# Side-chain swaps in a nanobody modelled against a PqqD family protein

The target was a PqqD family protein from a Gammaproteobacteria bacterium.

Target sequence: MYPKQRDGITIQAVGDEMVVLDQDNDQIHQLNATASLILSHCDGEQSELMIADELVRQFDIDQGAAISDVQNAIVQLRELALVH

Starting nanobody, numbered sequentially along the chain: EVQLVESGGGLVQPGGSLRLSCAASGRSISGFDMGWFRQAPGQEREFVALINPSGDSTDYSDSAKGRFTISRDNAKNTVYLQMNSLKPEDTGVYFCAARIPILVEFQYWGQGTQVTVSS

Predicted starting complex, target first:
Amino acid sequence: MYPKQRDGITIQAVGDEMVVLDQDNDQIHQLNATASLILSHCDGEQSELMIADELVRQFDIDQGAAISDVQNAIVQLRELALVH
Amino acid sequence: EVQLVESGGGLVQPGGSLRLSCAASGRSISGFDMGWFRQAPGQEREFVALINPSGDSTDYSDSAKGRFTISRDNAKNTVYLQMNSLKPEDTGVYFCAARIPILVEFQYWGQGTQVTVSS
Repeated sequence: MYPKQRDGITIQAVGDEMVVLDQDNDQIHQLNATASLILSHCDGEQSELMIADELVRQFDIDQGAAISDVQNAIVQLRELALVH
Repeated sequence: EVQLVESGGGLVQPGGSLRLSCAASGRSISGFDMGWFRQAPGQEREFVALINPSGDSTDYSDSAKGRFTISRDNAKNTVYLQMNSLKPEDTGVYFCAARIPILVEFQYWGQGTQVTVSS
């Protein structure tokens, strides 16, 4: 299924980065710019490929690298329990 | 949890070399960015070097470029900093640190090892 933010988090943008408050786990995370963009598109409606296209557009990187970055970031976001 | 223990510091003359080691335990470091930082007395801790989980991407501070090399051996759960052409301004406590790559801040820190470059 397409990645989706967990309901129990609050996101605050700080520049091109995001501070994520996870009230359920009493954690605060500051994500780098790439992971922040990826998380912002984790709405359950976008595939990893669609999210990768956004990385290509915003960071001017090749699509293969973008797909790899999205896949790796989603794994890590799921490990932190920020995304389903 | 990840525990990090640095070693290999000591007293060395200018122009000399040292190899620092960072032994990790608790968890495998194979999924972490690993970094070296240093701190001189009365100053802020400053970035020295960074290496990604696979070891194929590295980054260095301007002062470290060309003289220092970060490397890792994931099978030994260990990170290294080879320091060549040492200068008195390299003196300080060197810390090993680890983070999950999507995070900005480092999550785990060692207690540091002293490096003194003096004639």

All structures and binding effects were predicted rather than measured, and may be mistaken.

## 1. E105N and Q107E

The first candidate carried two swaps in the nanobody's CDR3 loop, where E105 only grazed target Q30 and Q107 made no lasting contact. In short, better binding was predicted, and the candidate became the parent sequence. N105 still only grazed Q30 and E107 stayed free, so the contacts did not explain the gain.

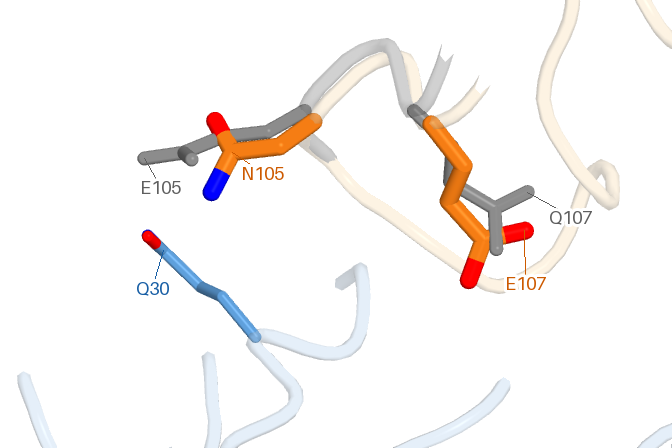
E105N and Q107E near target Q30, with old side chains in gray, new ones in orange and target residues in blue. Each close-up shows one of several predicted models, with close polar atoms joined by dashes; the description keeps to bonds found in a majority of the models.

## 2. I100Y

I100Y replaced a CDR3 isoleucine that rested against target L80. Relative to the parent sequence, the candidate was predicted to bind better, and the swap was kept. Y100 lay across the target's helical residues Q76, E79 and L80 and hydrogen-bonded to E79. Binder E107 also gained packing and a hydrogen bond with target H29, while binder P101 stopped packing on Q76. The broad ring plausibly covered more of the helix than isoleucine could.

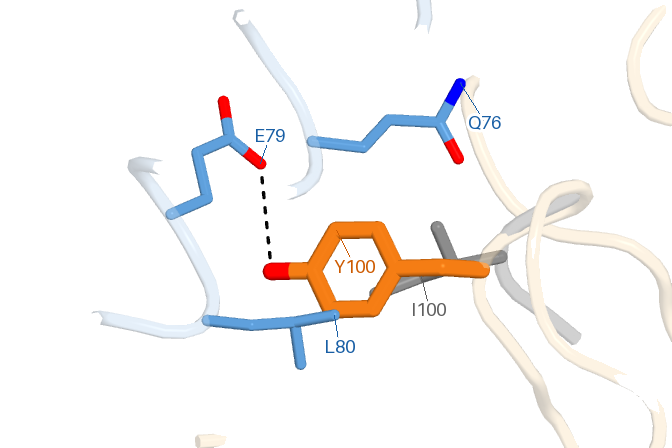
I100Y beside target Q76, E79 and L80.

## 3. Y100F and L103M

Y100F removed the hydroxyl from the ring that contacted target Q76, E79 and L80, and L103M replaced a CDR3 leucine lying against target L31 and L80. Modelled binding dropped sharply, and the parent sequence stood. F100 lost E79, M103 extended to target H29, and binder E107 lost its hold on that histidine. Methionine may have crowded the site, but the swaps were not separated.

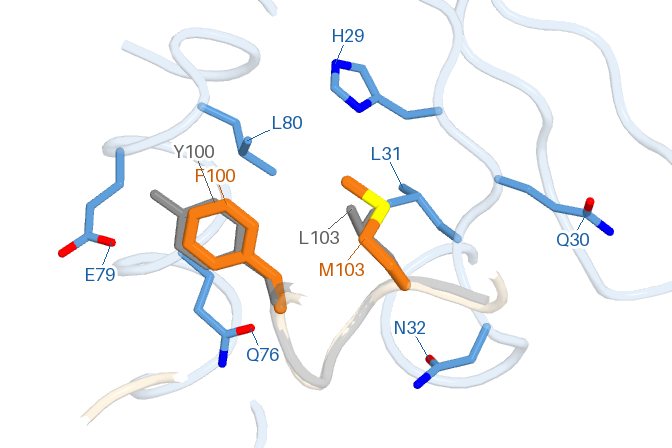
Y100F and L103M with target H29 to N32, Q76, E79 and L80.

## 4. P101H and L103Y

Binder P101 made a backbone hydrogen bond to target N32, and L103 sat against target L31 and L80. With P101H and L103Y in place, predicted binding was weaker than for the parent sequence, and neither was kept. H101 added a backbone hydrogen bond to target Q76, and Y103 hydrogen-bonded to target H29. However, binder E107 lost H29 and Y100 stopped packing on target E79, so the new bonds may have come at the expense of existing contacts.

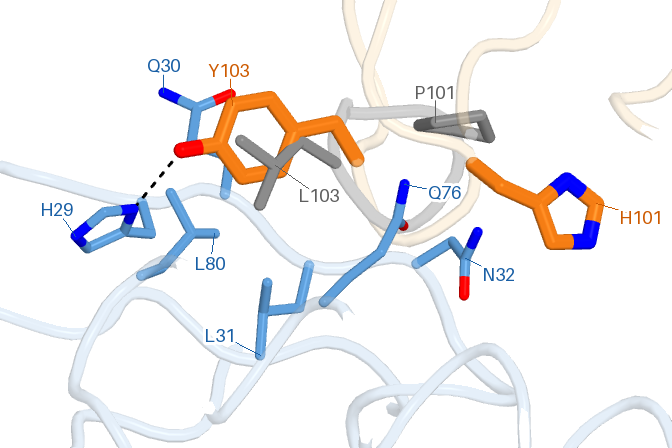
P101H and L103Y with target H29 to N32, Q76 and L80.

## 5. Y100H and L103S

Y100H and L103S put smaller, more polar side chains at two positions that packed on target L80. The pair was expected to be highly detrimental to binding and was discarded. No reliable pose emerged, although the loss of nonpolar cover over L80 was a plausible cause.

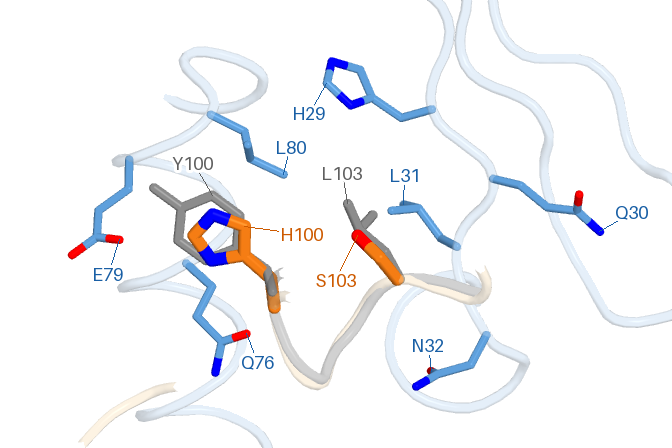
Y100H and L103S with target H29 to N32, Q76, E79 and L80.

## 6. L103Y

L103Y was next made alone, replacing the leucine against target L31 and L80. The prediction, in brief, was much worse binding, and the leucine stayed. Y103 retained both neighbours and added packing and a hydrogen bond with target H29, which binder E107 again lost. The ring may have fitted poorly between the target's strand and helix despite its extra contacts.

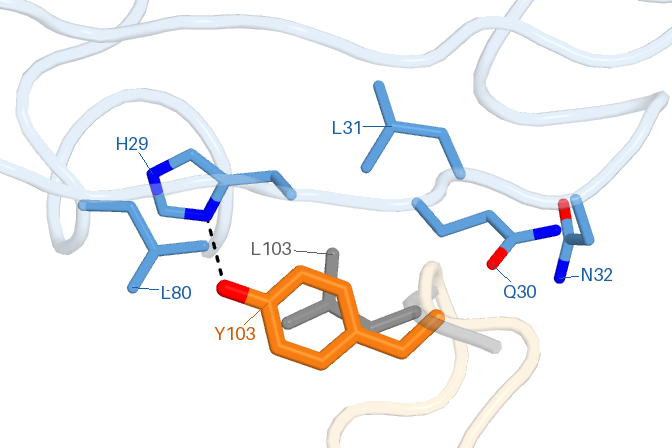
L103Y with target H29 to N32 and L80.

## 7. I102V and L103Y

Here L103Y was combined with I102V, which shortened a CDR3 side chain nestled among the target's helical residues A35, A73, Q76 and L77. The candidate was predicted to bind worse than the parent sequence and was set aside. V102 kept the backbone hydrogen bonds to target N32 and Q76 and touched L31, but fell short of L77. Y103 again bonded to target H29, and binder Y100 lost Q76 and E79. The setback was milder than with L103Y alone, so valine could not simply be blamed.

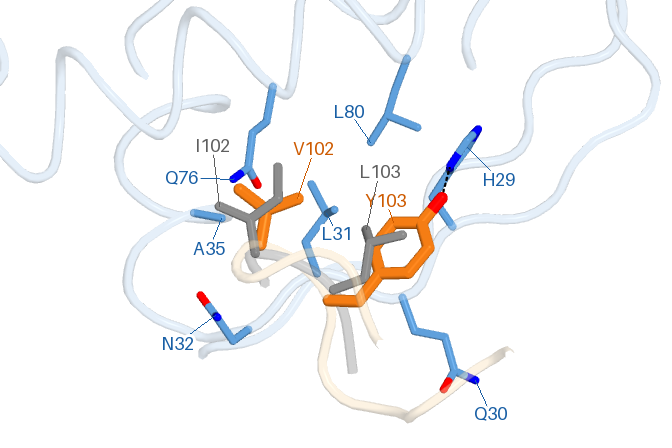
I102V and L103Y with target H29 to N32, A35, Q76 and L80.

## 8. Y100F and V104T

Y100F removed the hydroxyl bonded to target E79. V104T altered a CDR3 residue that paired backbone to backbone with target Q30 and packed on Q30 and N32. Binding rose in the model, and both swaps entered the parent sequence. F100 still covered Q76, E79 and L80, suggesting that the ring mattered more than its hydroxyl. T104 kept the pairing and added a side-chain hydrogen bond to the Q30 backbone. Threonine, a polar counterpart of valine, plausibly suited this strand edge, although neither swap was tested alone.

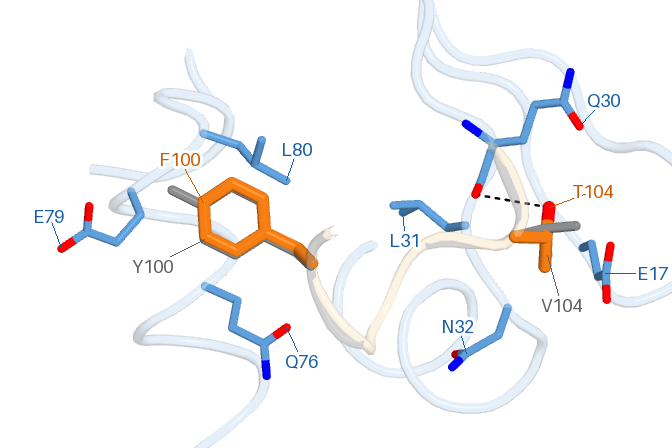
Y100F and V104T with target E17, Q30 to N32, Q76, E79 and L80.

## 9. L103Q

L103Q replaced a leucine that now packed only on target L80. Predicted binding was far weaker than for the parent sequence, which was retained. Q103 still touched L80, so the contacts alone did not explain the drop. A polar amide may have been costly to bury against leucine.

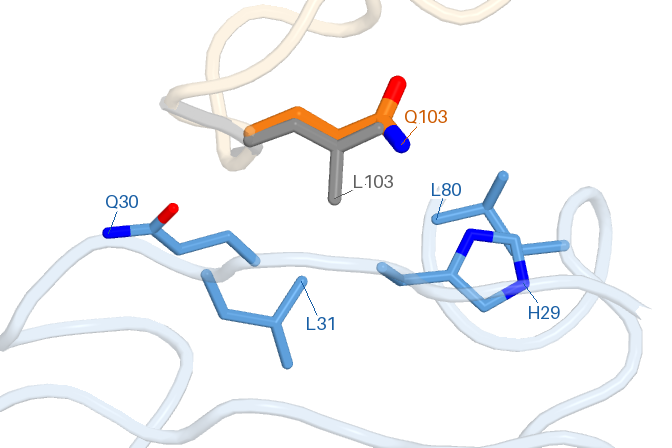
L103Q with target H29, Q30, L31 and L80.

## 10. F100P

F100P exchanged the ring spanning target Q76, E79 and L80 for proline. The swap was predicted to be detrimental to binding and was not adopted. P100 merely brushed Q76 and L80, presumably because it was too compact to cover the helix.

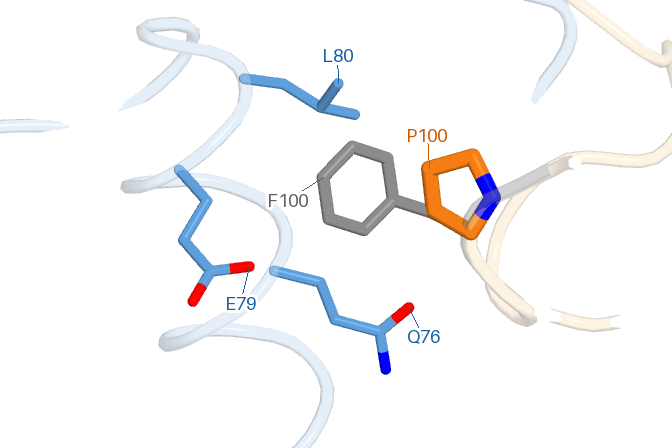
F100P beside target Q76, E79 and L80.

## 11. R27Y and F100G

R27Y replaced the CDR1 arginine that formed a salt bridge with target E79, and F100G removed the ring beside that glutamate. The upshot was much worse predicted binding, and both were dropped. Y27 offered E79 only a neutral hydrogen bond, and G100 made no stable contact. Binder I102 shifted away from target A73, and L103 lost target L80. The missing charge, the missing ring or a looser loop could each have contributed.

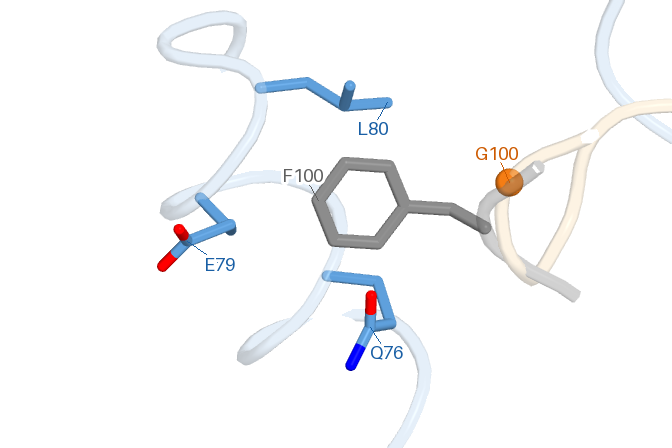
F100G beside target Q76, E79 and L80.

## 12. I102E

I102E placed a charge at the position enclosed by target A35, A73, Q76 and L77. Compared with the parent sequence, it was expected to bind far worse and was rejected. E102 kept the backbone pairing with target N32 but lost L77 and the backbone hydrogen bond to Q76. The largely nonpolar pocket presumably could not compensate for burying a carboxylate.

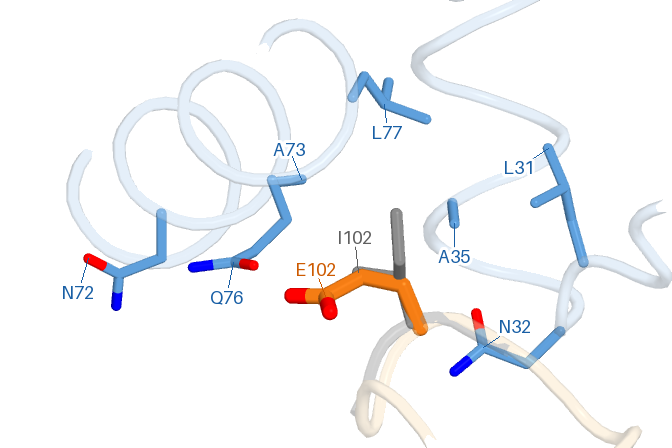
I102E with target L31, N32, A35, N72, A73, Q76 and L77.

## 13. L103Y and T104V

L103Y replaced the leucine on target L80, while T104V removed the hydroxyl bonded to the backbone of target Q30. Computed binding fell steeply, and the parent sequence was unchanged. Y103 again bonded to target H29, and V104 packed on target E17 and Q30 to N32. Binder N105 lost its hydrogen bonds to the backbone of target I28 and Q30, bonding to the Q30 side chain instead. Broader packing apparently did not make up for the disturbed strand edge.

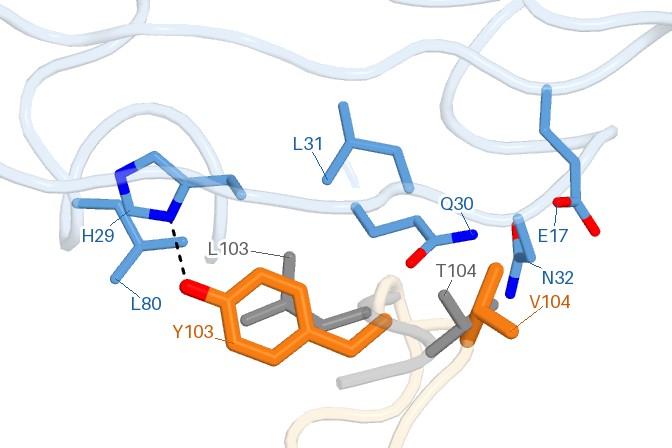
L103Y and T104V with target E17, H29 to N32 and L80.

## 14. I102N and E107N

I102N changed the residue in the pocket between target A35 and L77, and E107N neutralized the glutamate bonded to target H29. With both in place, expected binding was much weaker, and neither was retained. N102 hydrogen-bonded to target Q76 but packed only on A35, while N107 kept the bond to H29 without the packing. A poorly filled pocket was a likely contributor, consistent with I102E.

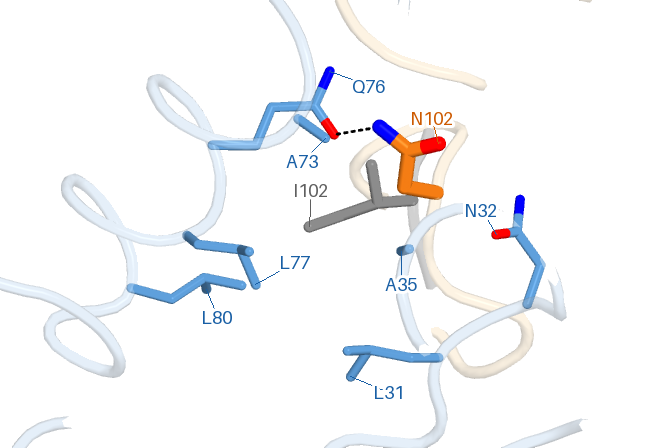
I102N with target L31, N32, A35, A73, Q76, L77 and L80.

## 15. L103G and N105S

L103G removed the side chain on target L80, and N105S shortened the one bonded to the backbone of target I28 and Q30. Together they were predicted to be severely detrimental and were not carried forward. The complex could not be modelled with confidence, so weakened anchoring along the strand remained a conjecture.

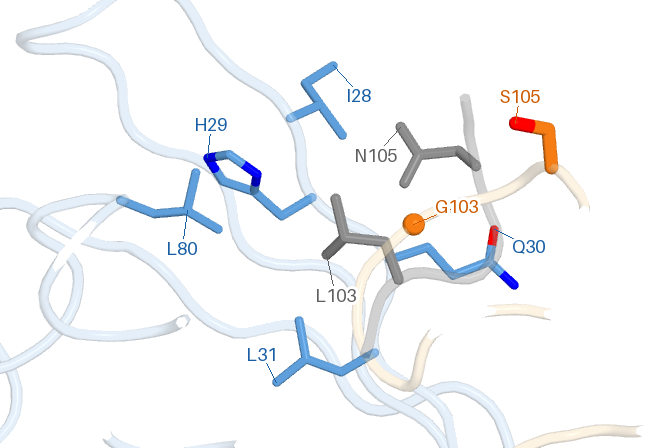
L103G and N105S with target I28 to L31 and L80.

## 16. I102L and L103N

I102L rearranged the branching of the side chain that reached target L77, and L103N made its neighbour on target L80 polar. Put briefly, far worse binding was predicted, and the parent sequence stood. No dependable pose was obtained. The result echoed L103Q and left leucine's suitability at position 102 unresolved.

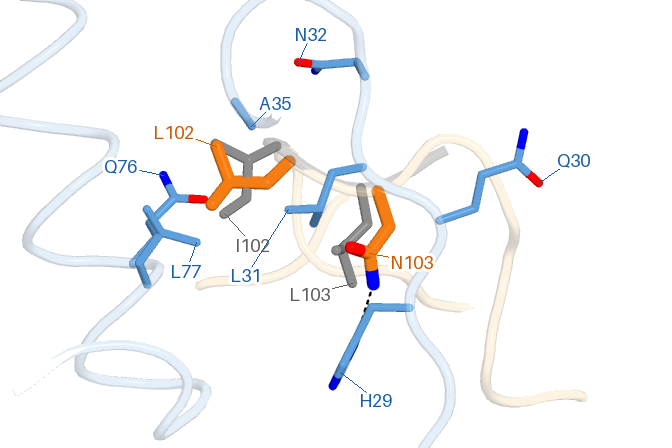
I102L and L103N with target H29 to N32, A35, Q76 and L77.

## 17. F100D and N105R

F100D replaced the ring on target Q76, E79 and L80, and N105R replaced the amide bonded to the backbone of target I28 and Q30. This candidate was predicted to bind much worse than the parent sequence and was discarded. Its pose was uncertain. Aspartate may have repelled E79, and arginine may have been too long for the strand edge.

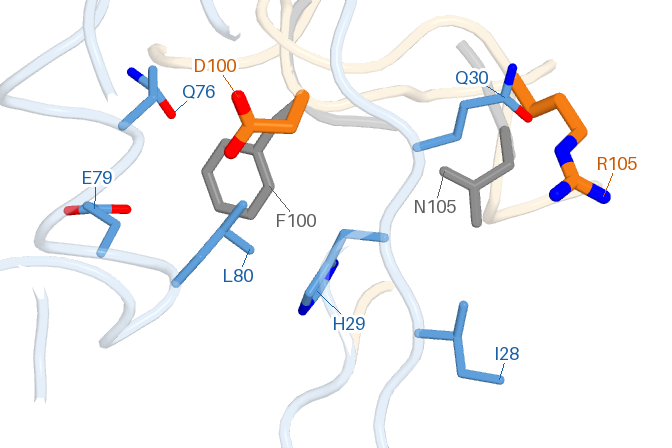
F100D and N105R with target I28 to Q30, Q76, E79 and L80.

## What the predictions favored

Candidate 8 was the best overall, differing from the start by I100F, V104T, E105N and Q107E. It had a confidently modelled interface and was predicted to bind far better than the starting nanobody.

Final sequence: EVQLVESGGGLVQPGGSLRLSCAASGRSISGFDMGWFRQAPGQEREFVALINPSGDSTDYSDSAKGRFTISRDNAKNTVYLQMNSLKPEDTGVYFCAARFPILTNFEYWGQGTQVTVSS

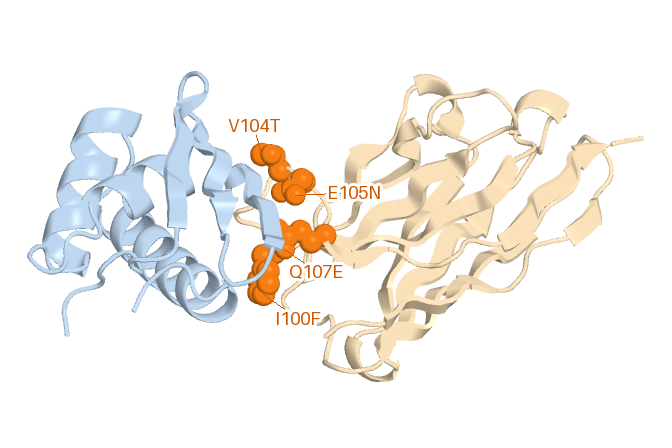
The final complex, with the target in pale blue, the binder in pale orange and side chains that differ from the start as orange spheres.

On the target's helices, the predictions favored nonpolar side chains from CDR3: phenylalanine or tyrosine at binder position 100 over Q76, E79 and L80, isoleucine at 102 among A35, A73, Q76 and L77, and leucine at 103 against L80. Binder R27 supplied a positive charge for target E79, although its contribution was never isolated.

Along the target's strand, they favored backbone hydrogen bonds from binder positions 101 and 102 to N32 and from 104 to Q30. These were supported by short polar side chains, with T104 and N105 bonding to the target backbone and E107 engaging target H29.

The changes to avoid, according to the models, were small residues at 100, polar or charged residues at 102, and departures from leucine at 103. Every candidate that altered that leucine fared worse, even when it gained a hydrogen bond.